User: How can a small protein grip an exposed strand edge, where backbone hydrogen-bonding groups lie among aromatic and charged side chains? My target is an FHA domain-containing protein from Eubacteriales.

Target: MLRKMRKWKMNRKQVKNEGEYTPWIHLKDVHDKTRVYEYKLEGCMVVGRDPHLCDVAIVEEPTVSGRQCRLYTEENEVYLMDLDGTNPTYHNNVKVVEDVTLRSGDVISFGEMDFYVEIK

Starting minibinder: DALEEARRLLGYSRVVIVRLAGGNYVVQKRVYDEELDITYHIQANIIDGEIYLDIPDDYRRRRQ

Backbone model:
Amino acid sequence: MLRKMRKWKMNRKQVKNEGEYTPWIHLKDVHDKTRVYEYKLEGCMVVGRDPHLCDVAIVEEPTVSGRQCRLYTEENEVYLMDLDGTNPTYHNNVKVVEDVTLRSGDVISFGEMDFYVEIK
Amino acid sequence: DALEEARRLLGYSRVVIVRLAGGNYVVQKRVYDEELDITYHIQANIIDGEIYLDIPDDYRRRRQ
Repeated sequence: MLRKMRKWKMNRKQVKNEGEYTPWIHLKDVHDKTRVYEYKLEGCMVVGRDPHLCDVAIVEEPTVSGRQCRLYTEENEVYLMDLDGTNPTYHNNVKVVEDVTLRSGDVISFGEMDFYVEIK
Repeated sequence: DALEEARRLLGYSRVVIVRLAGGNYVVQKRVYDEELDITYHIQANIIDGEIYLDIPDDYRRRRQ
């Protein structure tokens, strides 16, 4: 039994009534402007080092947790959630403890990585 | 082009496109096999317009 699933019925009615909000997320490496990770956010995307656990895998960076953070949509907003990994997740240099709203122009950081976020 | 061909091979859903210097790309996909409860990582590397697939042997064997 999935206890979190029981609380989803209120949100499910809203999501099922329309095309889902599925923005494109661009994670632009602040330290290497030629490197950009692009993903269509269809509900949720897990970001981290382990390509078997993550939708967006930063495999070359050992300072990134296996599962680092999660981006997800709710009520036409994008949220950022830390997944309690080895290194903290930062949103605009503030440690993420509770989920925060993510907007274009924000910076997310973890380990040695800094990403400029664009939401399209 | 090579990027579009890689997207056709791997699919358009749940695929991350990693843009790199020199017009190169990596297209990555995570594939879950419900029967075996195994998650595979597959990718296509696009280097100078050429596609190089990186597909695990057990994933390839499973599809045979």

Advisor: It has to match both backbone and side chains. Here the binder's first strand pairs with target V36 and E38, while its second and third strands meet the target loop around H52. All structures and outcomes I describe are computed predictions, untested by experiment.

User: What's the effect of binder substitution R19N on binding?

Advisor: Negative, by prediction. In the first strand, R19 pairs its backbone with target V36, rests against V36 and E38, and forms a salt bridge with E38. With asparagine, the binder has no reliable placement. This short, neutral side chain cannot supply the salt bridge, which may be why. The starting design remains the current lead.

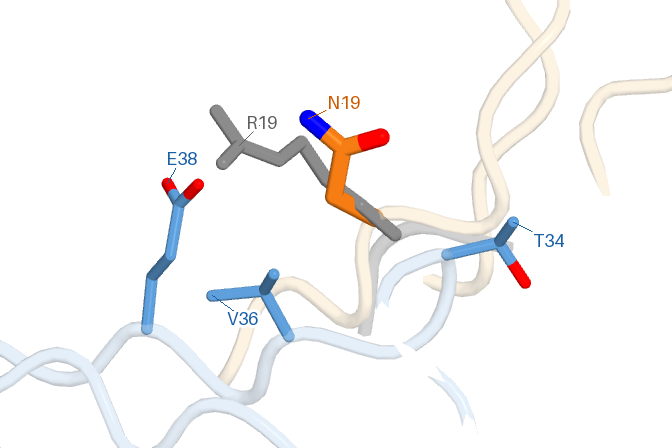
R19N beside target T34, V36 and E38, with the old side chain gray, the new one orange and target residues blue. Only one of the repeated predictions is pictured each time, with dashes for its possible hydrogen bonds; the text goes by what most predictions agree on, which may be fewer bonds.

User: Is I17L/L20Y/A21Y an improvement or a regression over the current lead?

Advisor: A predicted regression. Along the first strand, I17 shares a backbone hydrogen bond with target E38, while L20 and A21 lie against target R35 and T34. The variant's binding mode is uncertain. The tyrosines may be too bulky here, though no substitution is tested alone.

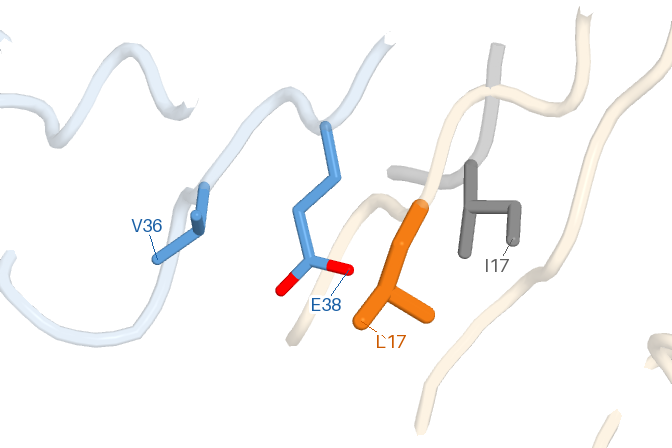
I17L with target V36 and E38.

User: After V16F/V18Y/R30M, how well does the binder bind?

Advisor: Much less well, the prediction says. Both first-strand valines touch target Y37, and V16 also meets target V56. Second-strand R30 lies along target H52, L53 and C54, hydrogen-bonds to the C54 backbone and pairs with D55's charge. No dependable complex emerges for the variant. Methionine lacks that polar chemistry, and the rings may crowd target Y37.

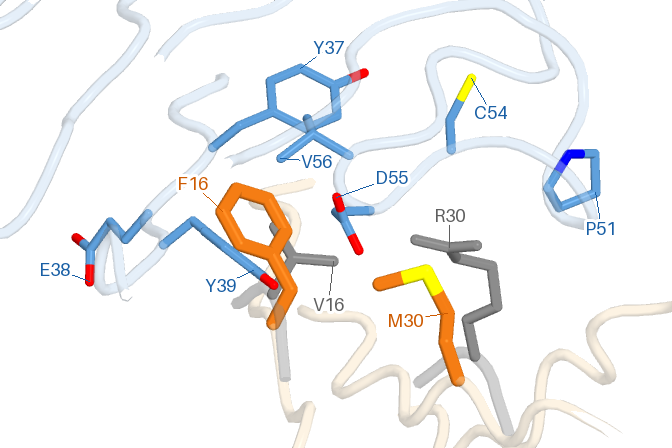
R30M and V16F overlaid on the earlier pose, near target Y37, C54, D55 and V56.

User: What's the binding outcome of R14A/A21P/Y40E?

Advisor: A predicted reduction. Binder loop residue R14 forms a salt bridge with target D55, A21 meets target T34, and third-strand Y40 grazes target H52. The new contacts are unresolved. Alanine removes a charge, proline can distort a strand, and glutamate adds an acid, so any could contribute.

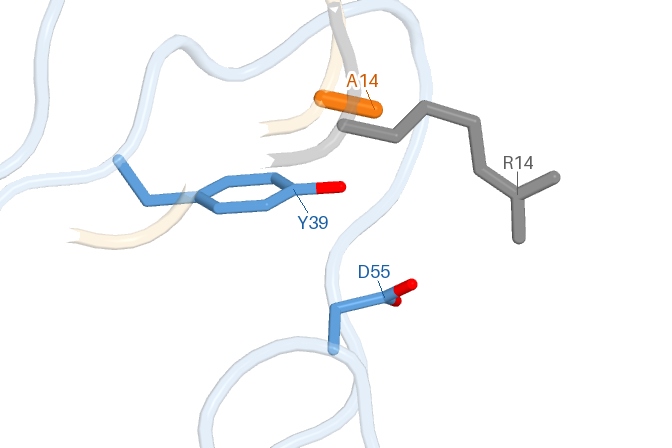
R14A overlaid on the earlier pose, with target Y39 and D55.

User: Does V15S/R30L/H41F impair binding?

Advisor: Yes, predicted binding is severely impaired. Binder loop residue V15 only brushes target E38 and Y39, while third-strand H41 sits against target P51 and H52. The variant cannot be placed with confidence. Losing R30's salt bridge and hydrogen bond is a plausible cause, but the substitutions aren't separated.

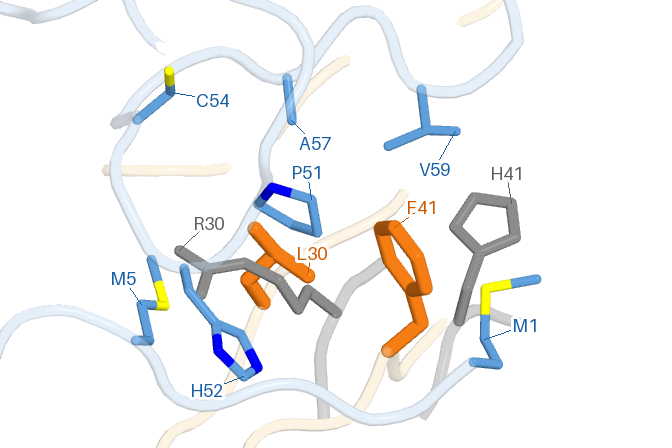
R30L and H41F with target residues including P51, H52 and C54.

User: Briefly, what effect does V18Q/Q28A have?

Advisor: A strongly negative one on computed binding. V18 offers target Y37 a nonpolar surface, and second-strand Q28 just reaches target A57. The variant has no clear docking position. Glutamine at 18 is more polar and less strand-favoring than valine, which could matter, as could shortening residue 28.

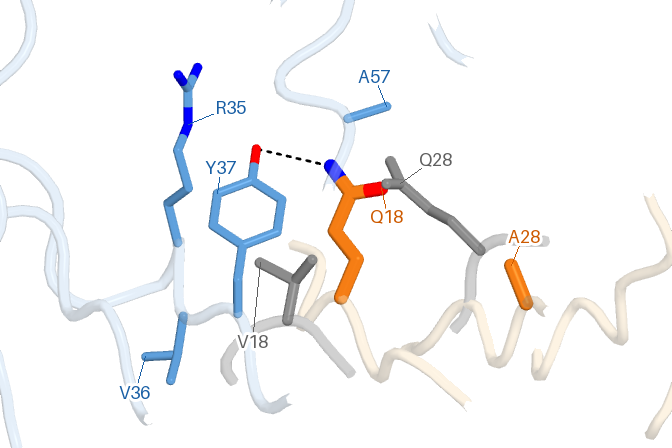
V18Q and Q28A with target R35, V36, Y37 and A57.

User: Does I38R/H41F improve on the current lead or regress?

Advisor: It improves predicted binding and becomes the current lead. Both positions are in the binder's third strand. Residue 38 has no lasting target contact before or after, and F41 meets target P51 and H52 as histidine does. A more hydrophobic ring may suit those cyclic side chains, although R38 could help indirectly. This also suggests that H41F is not the main problem in V15S/R30L/H41F.

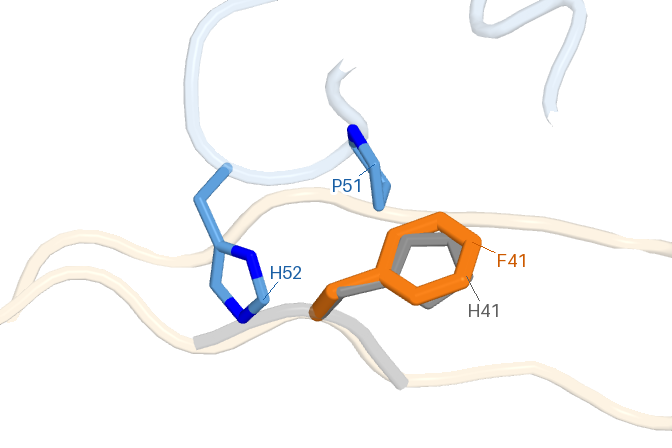
H41F with target P51 and H52.

User: How well does it bind after S13L/R14V?

Advisor: Far less well, by prediction. In the current lead's loop, S13 hydrogen-bonds to target E42, and R14 now only skims target Y39, E42 and C44. The variant's placement is unreliable. Hydrophobic side chains give up hydrogen bonding and charge, and may fit this polar loop poorly.

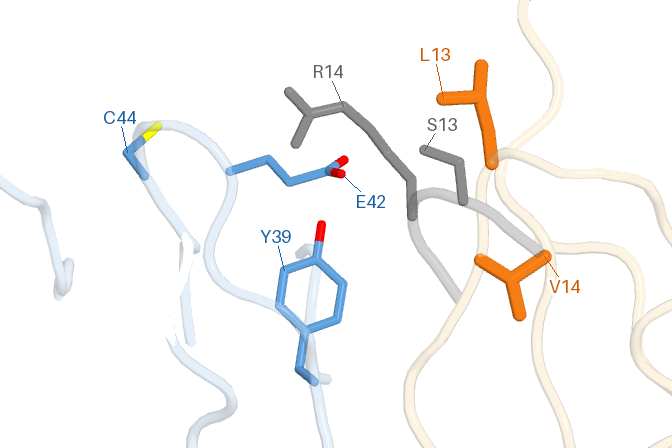
R14V and S13L overlaid on the earlier pose, near target Y39, E42 and C44.

User: What's the outcome of R14Q/I17L?

Advisor: A large reduction in modelled binding, with no trustworthy arrangement of the partners. The contacts don't readily explain it: R14 touches the target only lightly here, and leucine could in principle keep I17's backbone bond to target E38. Isoleucine's greater preference for strands may contribute.

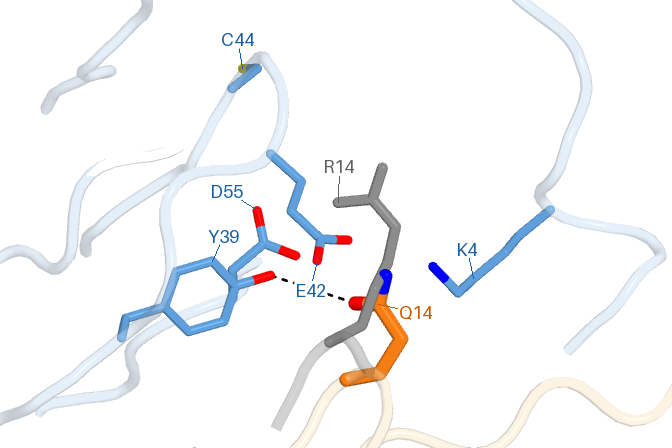
R14Q with target K4, Y39, E42, C44 and D55.

User: Is binding impaired by S13F/V18I/F41P?

Advisor: Yes, heavily, in the prediction. The substitutions affect S13's bond to target E42, V18's contact with target Y37, and F41's fit against target P51 and H52. What replaces these is unclear. Proline both removes the aromatic ring and may disrupt the third strand, though it needn't be the only cause.

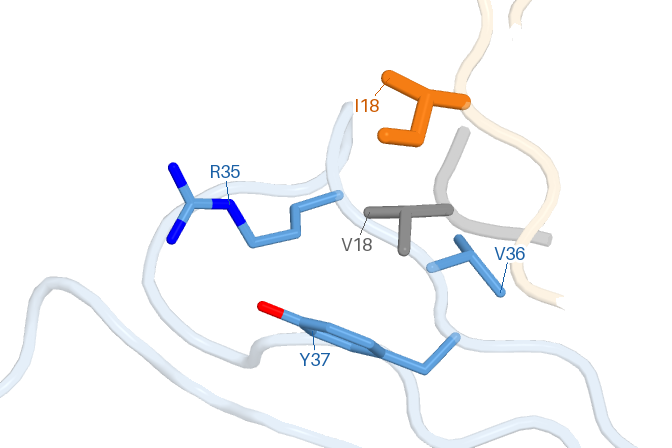
V18I with target R35, V36 and Y37.

User: In short, what's the effect of R19L?

Advisor: Strongly negative for predicted binding, and the binder lacks a well-defined position. Leucine could offer nonpolar contact to target V36, but cannot pair with E38's charge. Since asparagine also loses ground, arginine's reach and positive charge seem to be what position 19 needs.

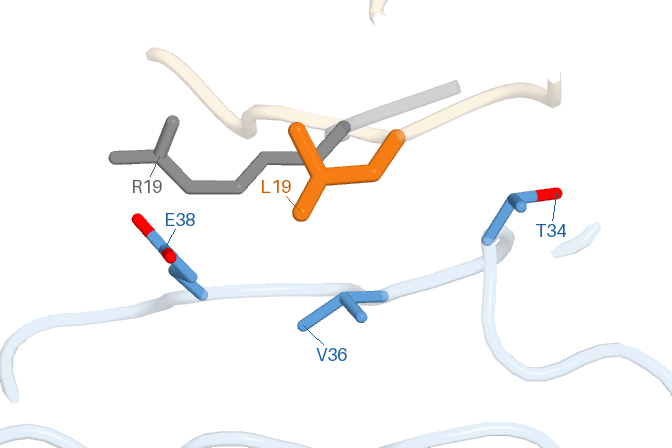
R19L with target T34, V36 and E38.

User: Is R19A/L20E/A21E an improvement or a regression?

Advisor: A large predicted regression. This binder stretch runs along target T34, R35, V36 and E38, and the variant yields no convincing complex. Alanine removes the salt bridge to target E38. The glutamates might be expected to attract target R35, but any such benefit appears insufficient.

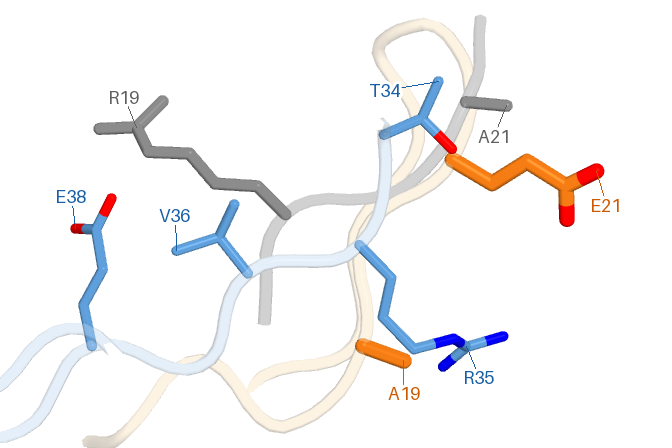
R19A and A21E overlaid on the earlier pose, with target T34, R35, V36 and E38.

User: After I17T/A21E/R30E, how well does it bind?

Advisor: It is expected to bind much less well. I17 and A21 lie by target E38 and T34, and R30 pairs with target D55. The variant's geometry is uncertain, but reversing the charge at 30 would put like charges together. The first-strand substitutions may add to the loss.

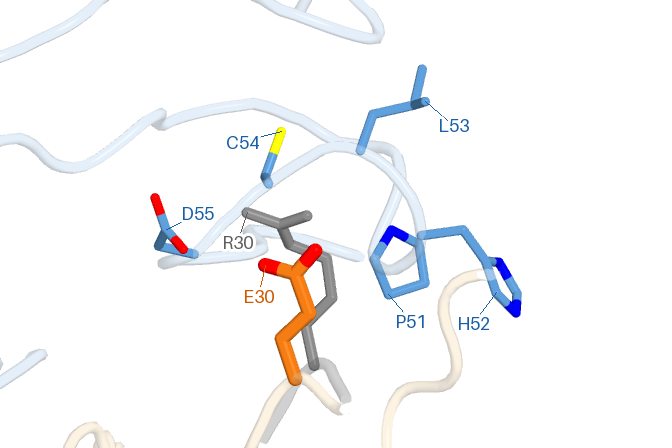
R30E overlaid on the earlier pose, beside target P51 through D55.

User: What's the binding outcome of Q28H?

Advisor: A large predicted improvement, and it joins I38R/H41F in the current lead. Where glutamine only grazes target A57, histidine rests against it and hydrogen-bonds to its backbone. A fairly rigid ring that combines surface contact with hydrogen bonding plausibly explains the gain. This substitution is tested alone, so it earns the credit, even though binder R30 loses its contact with target H52.

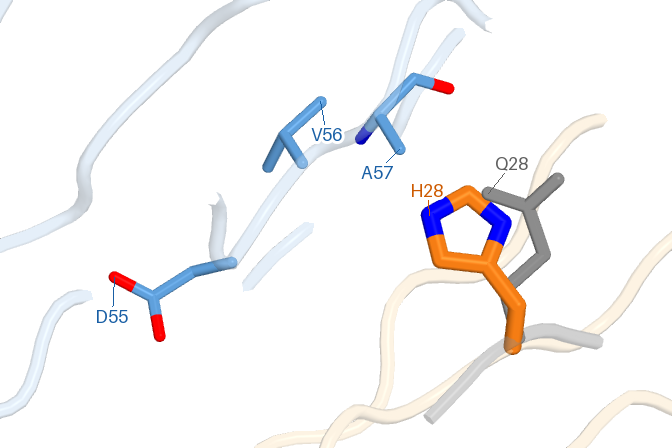
Q28H with target D55, V56 and A57.

User: Does S13A/R14T/V16E impair binding?

Advisor: Yes, computed binding falls sharply. In the current lead, S13 only brushes target E42, R14 again pairs with target D55, and V16 nestles among target Y37, Y39 and V56. The variant finds no dependable position. Glutamate in that hydrophobic patch is probably costly, and threonine cannot keep the salt bridge.

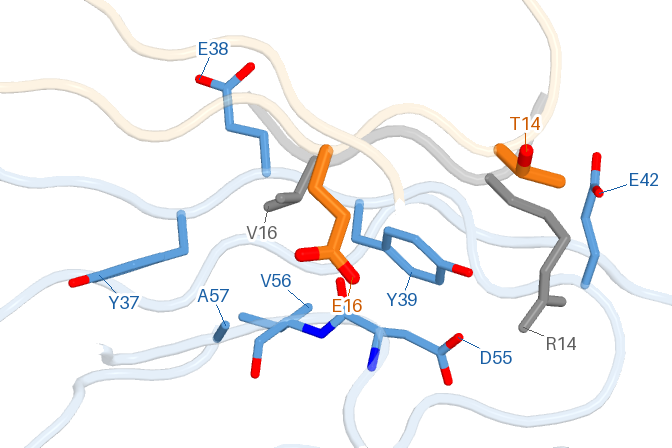
V16E and R14T overlaid on the earlier pose, near target Y37, Y39, D55 and V56.

User: What's the effect of V15Q/V26I/D48N?

Advisor: Positive, by prediction, so all three enter the current lead. Q15 skims target E38 and Y39 just as valine does. Binder positions 26, in the second strand, and 48, in a loop, make no persistent target contact in either form. Elsewhere, R30 gains a hydrogen bond to the backbone of target L53, while V16 loses contact with target Y39. The benefit may be indirect, through the binder's fold or charge, and the contacts don't identify its source.

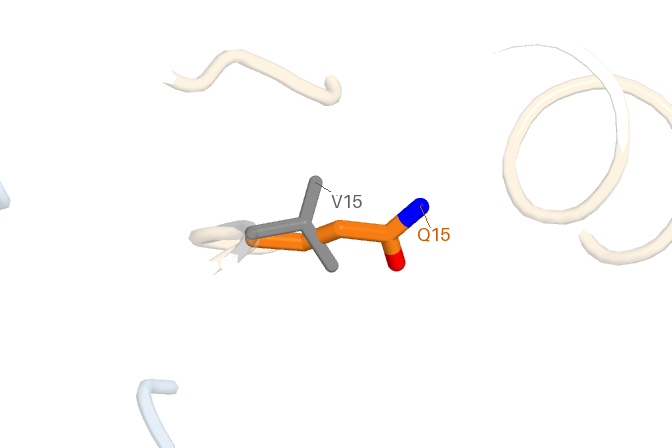
V15Q, with no target residue near enough to be drawn.

User: Against the current lead, is L20R/R30K an improvement or a regression?

Advisor: A large regression in predicted binding. L20 lies against target R35, and R30 bonds to the backbones of target L53 and C54 while pairing with D55. In the variant the binder shifts, and neither new residue keeps a stable target contact. R20 may repel target R35, while lysine retains the charge at 30 but lacks arginine's broad, flat array of hydrogen-bond donors.

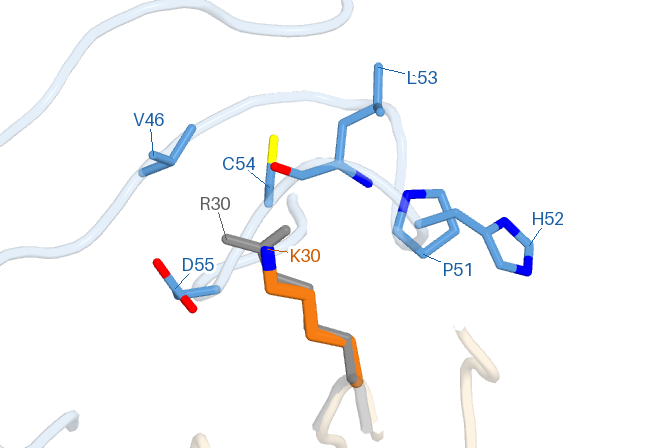
R30K with target V46 and P51 through D55.

User: How well does it bind with R7K/R19M/R30Y?

Advisor: Much less well, according to the prediction. R7, in the binder's helix, has only glancing contact with target W24, whereas R19 and R30 form salt bridges to target E38 and D55. Neutral replacements cannot keep those bridges, which may explain why no reliable complex appears.

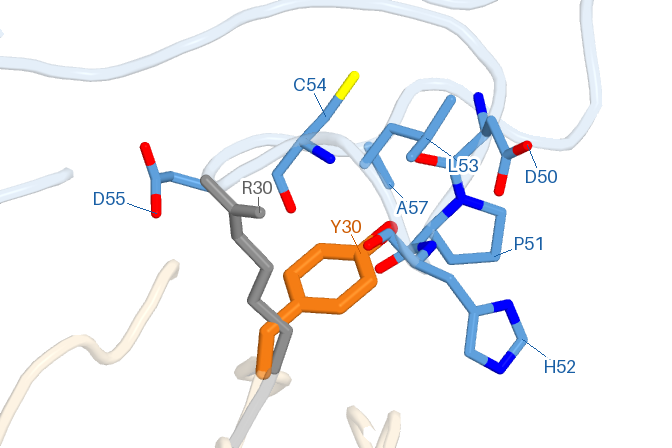
R30Y overlaid on the earlier pose, near target D50 through D55 and A57.

User: What's the binding outcome of Q15R/V18W/R19W?

Advisor: A large predicted reduction, with the binder's position left in doubt. Q15 is peripheral, but V18 meets target Y37, and R19 bonds to target V36 and E38. Adjacent tryptophans may crowd the paired strands, and W19 forfeits the salt bridge. Arginine at 15 does not make up the loss.

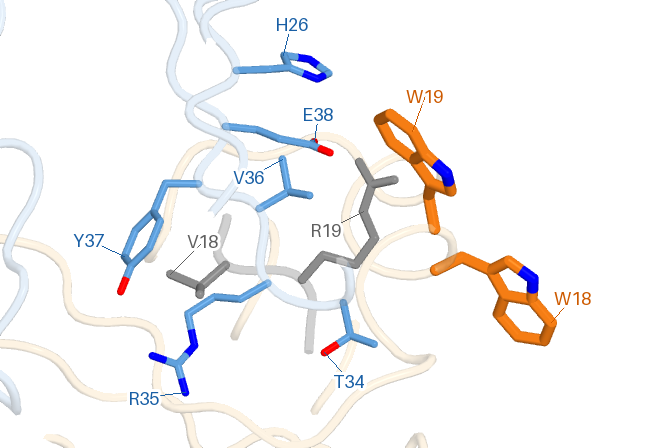
R19W and V18W overlaid on the earlier pose, with target H26 and T34 through E38.

User: Which design is best overall, and what does this target want from a binder?

Advisor: The best carries V15Q/V26I/Q28H/I38R/H41F/D48N. It is predicted to bind far better than the start, with a confidently modelled interface.

Final sequence: DALEEARRLLGYSRQVIVRLAGGNYIVHKRVYDEELDRTYFIQANIINGEIYLDIPDDYRRRRQ

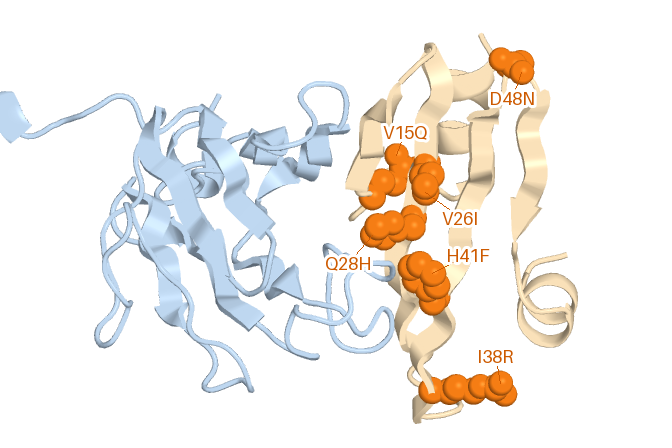
The whole final complex, with the target pale blue, the binder pale orange and side chains that differ from the start as orange spheres.

The predictions favor a first strand that pairs with target E38 and V36 through the backbones of binder I17 and R19. They favor compact nonpolar side chains at 16 and 18 against target Y37, with L20 and A21 beside target R35 and T34. Arginine suits binder 19, facing target E38, and binder 30, facing target D55 and the neighboring backbone, with binder R14 also reaching that acid. Rings suit the target's loop: histidine at binder 28 against target A57, and probably phenylalanine at 41 against target P51 and H52, alongside binder T39.

The evidence is most direct for binder R19 and H28, since the rest comes from combined substitutions. With that caution, the predictions favor keeping the arginines at 14, 19 and 30, and avoiding bulky or polar residues at 16 and 18, added acids along the contact face, and proline in the strands.